# A helical minibinder against Erysipelothrix holo-[acyl-carrier-protein] synthase

The starting design was an 80-residue minibinder that laid two helices across a β-sheet of holo-[acyl-carrier-protein] synthase from Erysipelothrix. All structures and binding outcomes here were predicted by computer, and none was measured.

Target: MEHLNLQFQIKPGTDIVYMPRFIDKVDDARWITKILTPKEQTLFYRLQSPKRRLEFICGRFAAKEAYSKAKGVGIGEIDFLDVEILADDLGKPVSECMNVSISHDQDYALAMVIVYENI

Starting design: SELEELIEYAMEKILEIFAVLLKEGKIKPSALEEAIQEAAKYFFSLILDENLTEEELKEKIIEYFKENYGIDVSGFFDEQ

Predicted starting complex, target first:
């Protein structure tokens, strides 16, 4: 089966977001619908605090930017809505597009992604 | 901001180094995701908590890979 054993290229990416940049946009439904898929919006609106909502959308924004960098294209060529990042039972981000890690510390959200592509 | 730039610099260097380690067979593909995440989390917290210069950050990255992987990565900082 060695000929059916596809080689994968590993494409990592990272992005960091200063979350106060988006405080005035976190209640803007038009902006939210440009960034979050319908399923992601369901998760977003279940959060009760403005702080948790800001962390959520900034984290997803950072992860989708990191994905664009990993693919070697700008976000304008990859729609934010083409990338979906849901959550497992523990609330950890999961995506079918990539391995993703999102961290929040102080005023920053950091995303690290790994995209696996067949060569 | 300078802080954002420093964090991005560190994360990009971490990714660059691990990509080379993978190509050279010095880290297994199965270990790569955890290794990147652990390094990223360490430096994310370190940069936010410390007032590091870029030179101090480079020294910390070199030390990290020496301590955790036994590898001298100083060459990643000399010439682009």
């Amino acid at each position: 089966m060695e000929h059916l054993n596809l080689q994968f290229q590993i494409k990592p990416g990272t992005d960091i977001v200063y979350m106060p940049r988006f405080i005035d946009k976190v209640d803007d439904a038009r902006w939210i619908t440009k960034i979050l898929t319908p399923k992601e919006q369901t998760l977003f609106y279940r959060l009760q605090s403005p702080k948790r909502r800001l962390e959520f959308i900034c984290g997803r924004f950072a992860a989708k930017e990191a994905y664009s960098k990993a693919k070697g294209v700008g976000i304008g060529e990859i729609d934010f809505l083409d990338v979906e990042i849901l959550a497992d039972d523990l609330g950890k981000p999961v995506s079918e597009c990539m391995n993703v890690s999102i961290s929040h510390d102080q005023d920053y959200a950091l995303a690290m992604v790994i995209v696996y592509e067949n060569i | 901001s300078e802080l954002e730039e420093l964090i991005e610099y560190a994360m990009e260097k971490i990714l660059e180094i691990f990509a080379v380690l993978l190509k050279e067979g010095k880290i297994k593909p199965s270990a790569l995701e955890e290794a990147i995440q652990e390094a990223a989390k360490y430096f994310f917290s370190l940069i936010l908590d410390e007032n590091l210069t870029e030179e101090e950050l480079k020294e910390k990255i070199i030390e990290y890979f020496k301590e955790n992987y036994g590898i001298d990565v100083s060459g990643f900082f000399d010439e682009q």

Helix 1 ran along the target's strand from I10 to Y18. Helix 2 crossed target N99, S101 and S103 and reached the Q106 loop. Both helices leaned on the target's hydrophobic L110 and M112. Each step changed the binder and was compared with the baseline, the best design up to then.

## Across the face of the sheet

Step 1 was L22R/F44Y. L22 had rested on target I10, and F44 on S103, H104, D105, Y108 and L110. The predicted effect was strongly negative, and no reliable pose emerged. Both changes added polarity at packed positions, but either could have been responsible.

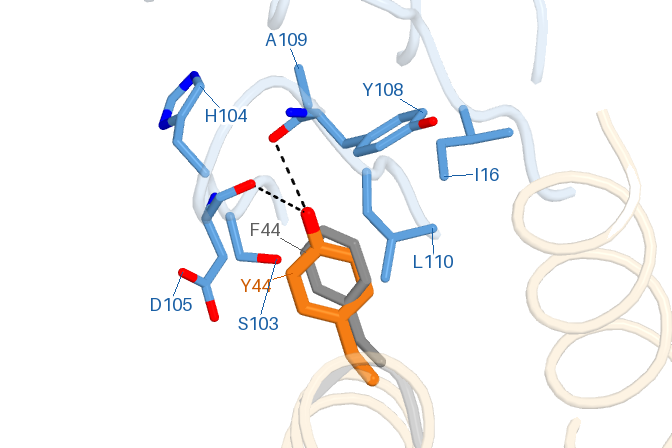
F44Y near target S103, D105, Y108 and L110, with the old side chain gray, the new one orange and target residues blue. Each close-up shows one of several predicted models, with close polar atoms joined by dashes; a bond that most other predictions lack is treated as absent in the text.

Step 2, L15V/A40E, changed a leucine lying on target P12, G13, T14 and M112, and an alanine touching M112 alone. Predicted affinity increased, making this the baseline. E40 hydrogen-bonded to target S101 and S103 while packing against L110 and M112. V15 reached target I114, and binder I14, A19 and L22 gained contacts. The carboxylate probably suited the serine hydroxyls, and the smaller valine may have let helix 1 settle, though their contributions were not separated.

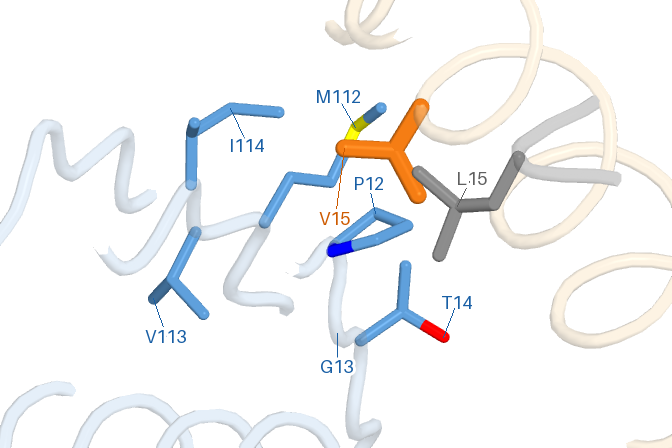
L15V beside target P12, T14, M112 and I114.

In step 3, I7V shortened a side chain that sat on target I16. It scored level with the baseline and was not kept. Valine still touched I16 and also met L110, so the missing methyl seemed dispensable.

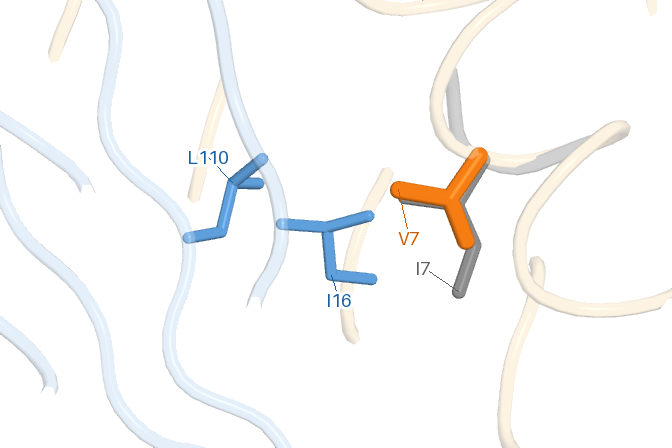
I7V with target I16 and L110.

Step 4 combined E4M/Q37H/F44K. E4 had lain against target Y108, Q37 had grazed S101, and F44 had covered the patch around Y108 and L110. The variant scored far below the baseline and could not be placed with confidence. Lysine on that partly hydrophobic patch was one plausible cause.

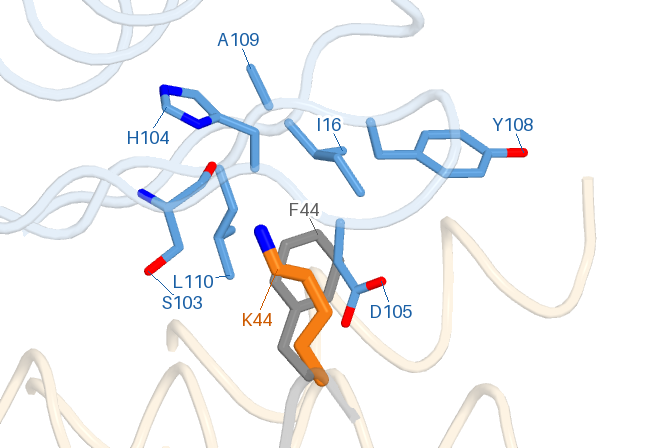
F44K near target S103, D105, Y108 and L110, with the variant laid onto the earlier pose.

## Around target M112

Step 5 was M11G/A31E/E40A. M11 had packed against target T14, L110 and M112, A31 had no consistent partner, and E40 had bonded to both serines. Predicted affinity fell sharply. G11 made a backbone hydrogen bond to target T14, E31 stayed clear of the target, and A40 touched only M112. Losing the serine bonds was a likely cost, perhaps compounded by shrinking two central side chains together.

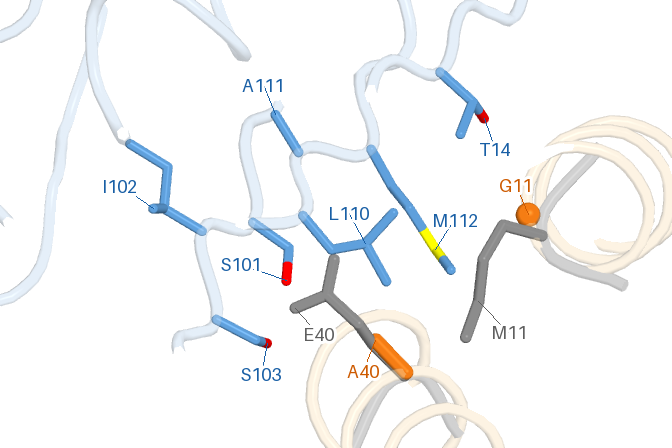
E40A and M11G with target T14, S101, S103, L110 and M112.

Step 6 tried I14F, at a residue touching target M112. This had a large negative predicted effect. The ring still met M112, but binder E40 lost its bond to S101 and came near the like charge of target D105. The added bulk may have disturbed how the helices sat.

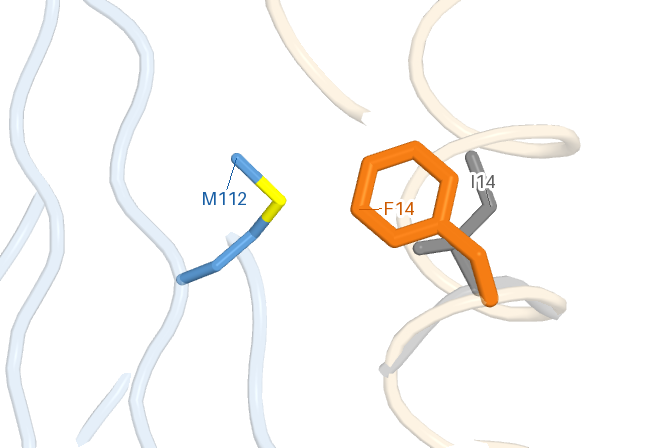
I14F against target M112.

Step 7, L22R/E40L/F44E, replaced the leucine on target L4, I10 and Y116, the serine-bound glutamate, and the phenylalanine over Y108 and L110. It scored far below the baseline. The binder adopted a different pose, with R22 bonded to the backbone of target L6, L40 on M112 and I114, and E44 bonded to S103. Exchanging polar and hydrophobic side chains apparently spoiled the original match.

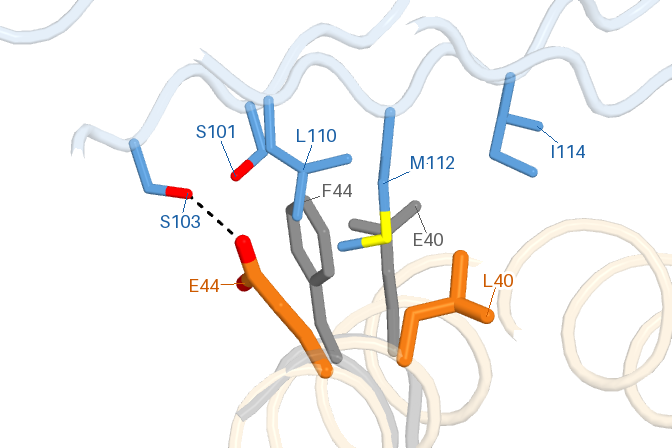
F44E and E40L near target S101, S103, L110, M112 and I114, with the old binder laid onto the variant's pose.

Step 8 brought M11F/L22Y/L48R. M11 had touched target T14, L110 and M112, L22 had touched L4, I10 and Y116, and L48 had lain on D105, Q106 and Y108. Predicted affinity decreased greatly. The pose shifted, and although R48 formed a salt bridge with target D105, binder positions 11, 14 and 15 all lost M112. New charge pairs did not seem to compensate for poorer central packing.

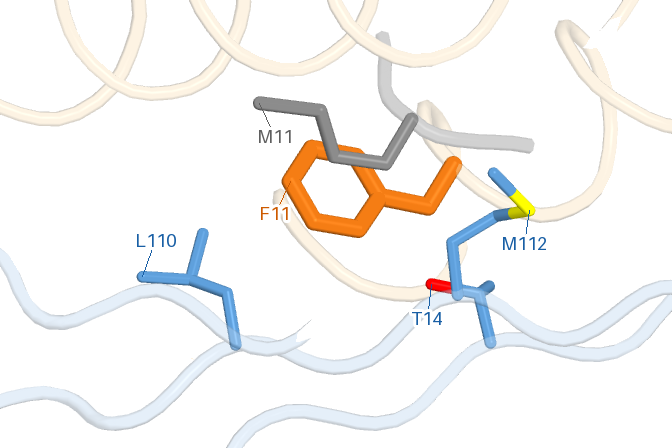
M11F with target T14, L110 and M112.

In step 9, I14W again replaced the isoleucine on target M112. The predicted effect was heavily negative. Tryptophan kept that contact, but binder E33 lost its bonds to target N99 and V100, and E40 approached D105. Both aromatics at position 14 had thus unsettled helix 2, suggesting limited room.

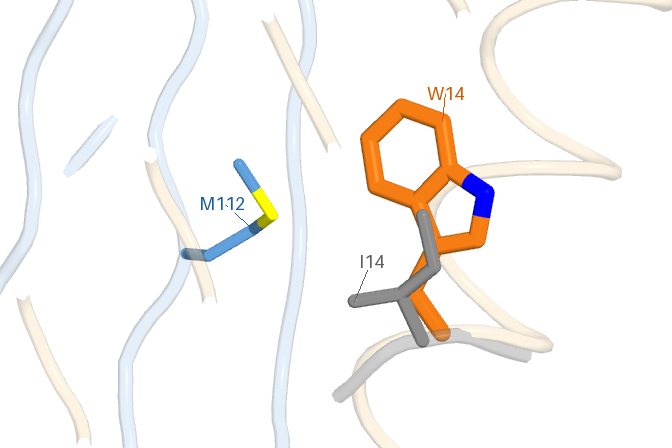
I14W against target M112.

## The edges of the interface

Step 10 was P29L, at a helix 2 proline that only brushed target L4. The design scored well below the baseline, a large drop. Leucine reached target Y116, while binder E33 let go of N99 and V100. Proline may have shaped the start of the helix in a way that positioned E33.

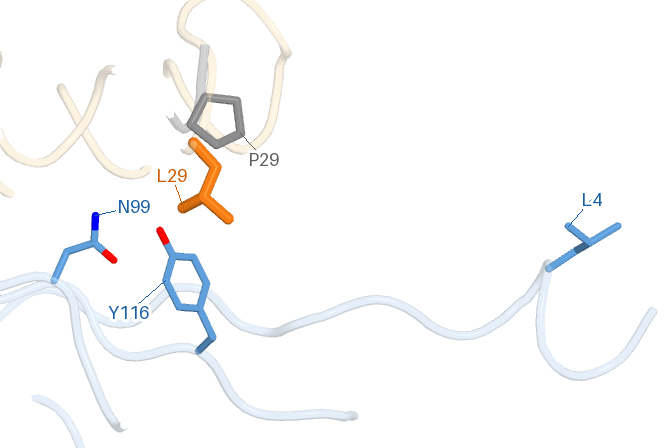
P29L near target L4, N99 and Y116.

Step 11, E4D/E12D/E40K, changed three glutamates: E4 on target Y108, E12 lightly against T14, and E40 on the serines. Predicted affinity dropped steeply, and no dependable pose was found. Lysine cannot accept hydrogen bonds as a carboxylate does, which made position 40 a suspect, though the shorter acids may also have mattered.

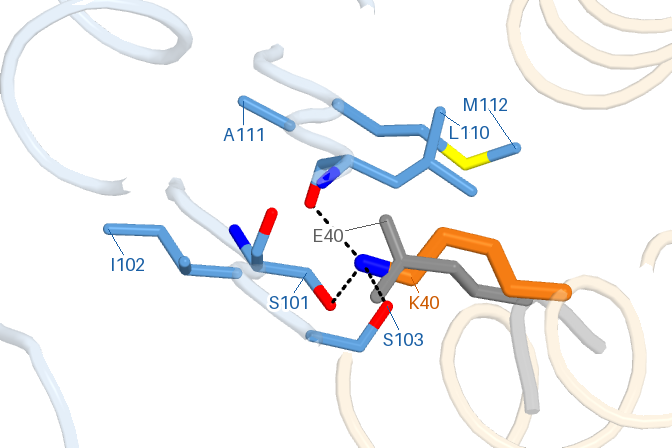
E40K near target S101, S103, L110 and M112.

Step 12 joined E4I/E16K/F44M. E4 had packed on target Y108, E16 had skimmed P12, and F44 had spanned S103 to D105, Y108 and L110. The combined predicted effect was large and negative. I4 kept target Y108, K16 packed on P12, and M44 touched just D105 and L110. Binder I14 also lost M112. These contacts did not single out a cause.

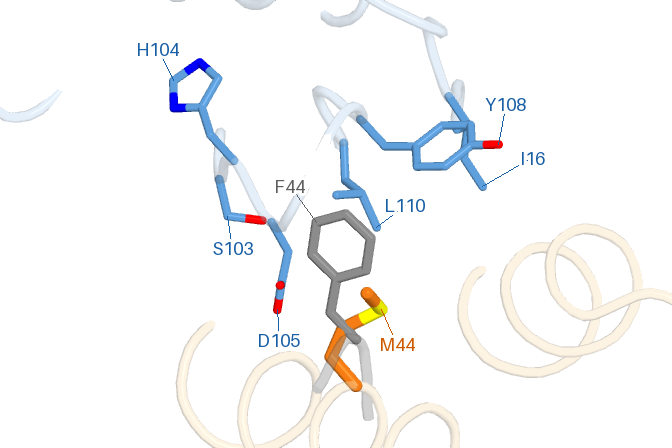
F44M with target S103, D105, Y108 and L110.

## Along the target strand from N99 to D105

In step 13, I36M changed a residue resting on target M112 and I114. It scored above the baseline and replaced it. Methionine retained both contacts and added S101 and V113. Its longer, unbranched side chain probably fitted the sheet more closely.

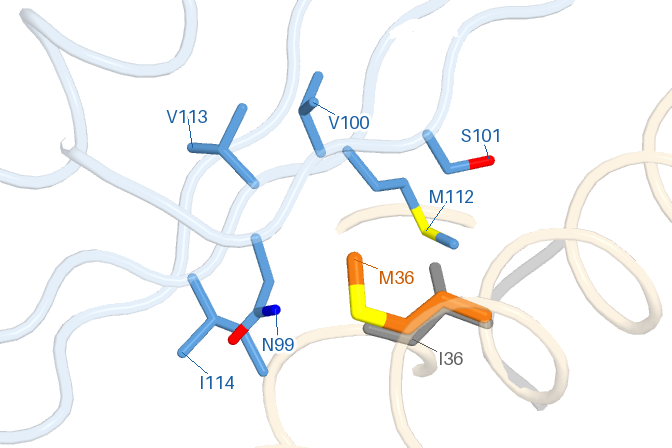
I36M with target S101, M112, V113 and I114.

Step 14, D49N, neutralized a side chain in slight contact with target Q106. Predicted affinity was essentially unchanged, and the baseline stood. Asparagine made the same marginal contact, so charge here seemed unimportant.

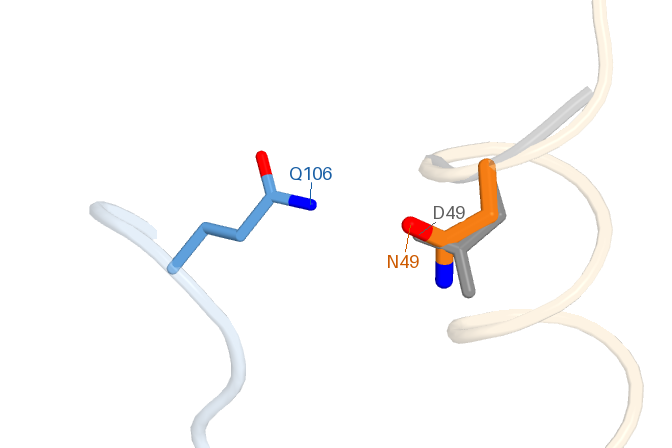
D49N beside target Q106.

Step 15 paired V15I/E33R. V15 had sat on target P12 and M112, while E33 had a salt bridge to K92 and hydrogen bonds to N99 and the V100 backbone. The predicted effect was negative. Binder I15 added target V113 and I114, and R33 turned to D88 and the P93 backbone. Binder Q37 lost the bonds it had by then formed with both serines. The new salt bridge probably did not replace the old network.

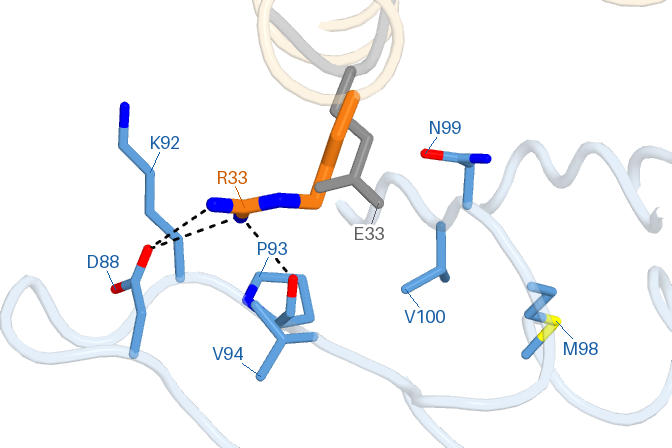
E33R among target D88, K92, P93, N99 and V100.

Step 16, E4G/E33F, removed the glutamate on target Y108 and the one linking K92, N99 and V100. Predicted affinity decreased markedly. G4 only grazed target I16, and F33 packed on K92, P93, V100 and S101 without polar bonds. This again suggested that the site preferred a carboxylate, although the glycine may have shared the cost.

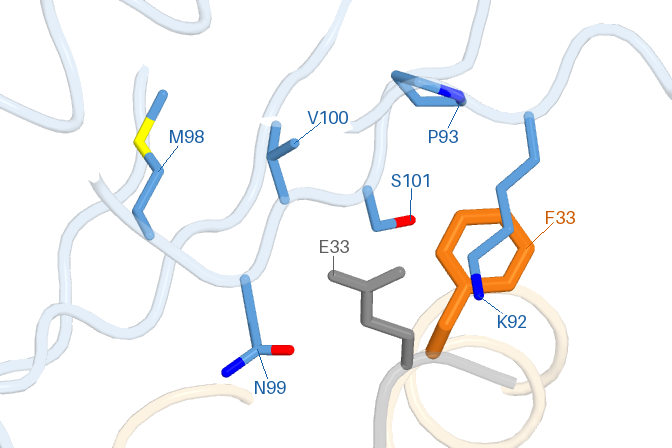
F33 and the glutamate it replaced (E33F), with target K92, P93, N99, V100 and S101.

Step 17 was M11G/Q37H/F44M. M11 had packed on target T14, L110 and M112, Q37 had bonded to both serines, and F44 had covered S103 to D105, Y108 and L110. The variant scored above the baseline and was kept. G11 made little contact, H37 held both serines and added a backbone hydrogen bond with S101, and M44 kept all of phenylalanine's partners except H104. Binder S1 and I7 gained target Y108. Each change had appeared in an earlier losing combination, so context evidently mattered. With E4 and E40 retained, less bulk may have let the helices reseat.

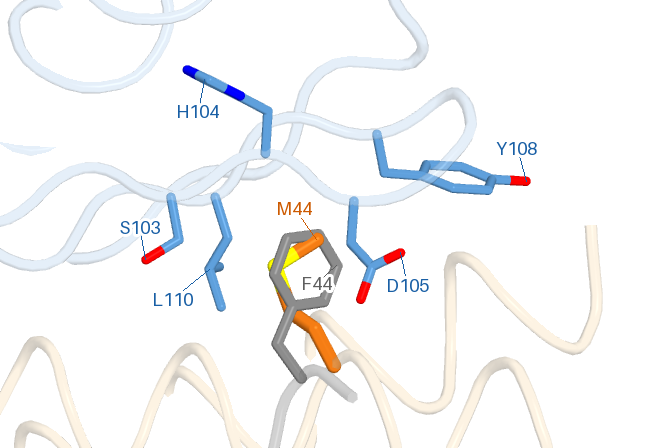
F44M with target S103, H104, D105, Y108 and L110.

## What the target wants from a binder

That last design was the best overall. It carried M11G/L15V/I36M/Q37H/A40E/F44M and scored far above the start, with a confidently predicted interface.

Final design: SELEELIEYAGEKIVEIFAVLLKEGKIKPSALEEAMHEAEKYFMSLILDENLTEEELKEKIIEYFKENYGIDVSGFFDEQ

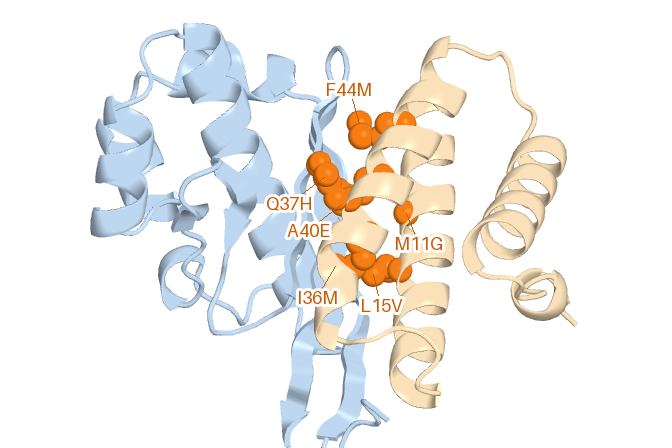
The final complex, with the target pale blue, the binder pale orange and side chains differing from the start as orange spheres.

The predictions favored polar partners along the target's serine-bearing strand: glutamate at binder position 40 and histidine or glutamine at 37 for S101 and S103, and glutamate at 33 for K92, N99 and V100. Around target M112 and L110 they favored hydrophobic side chains of moderate size, namely I14, V15 and M36, with methionine or phenylalanine at 44. Glycine at 11 worked in one combination.

At the margins, the best designs kept binder E4 and L48 on target Y108, L22 on I10 and Y116, and P29 near the target's N-terminus. Positions 7 and 49 tolerated conservative changes.

The predictions disfavored aromatics at 14 and leucine at 29, both tested alone. On weaker evidence from combined changes, they also disfavored charge at 22 or 44 and replacing the glutamates at 4, 33 or 40.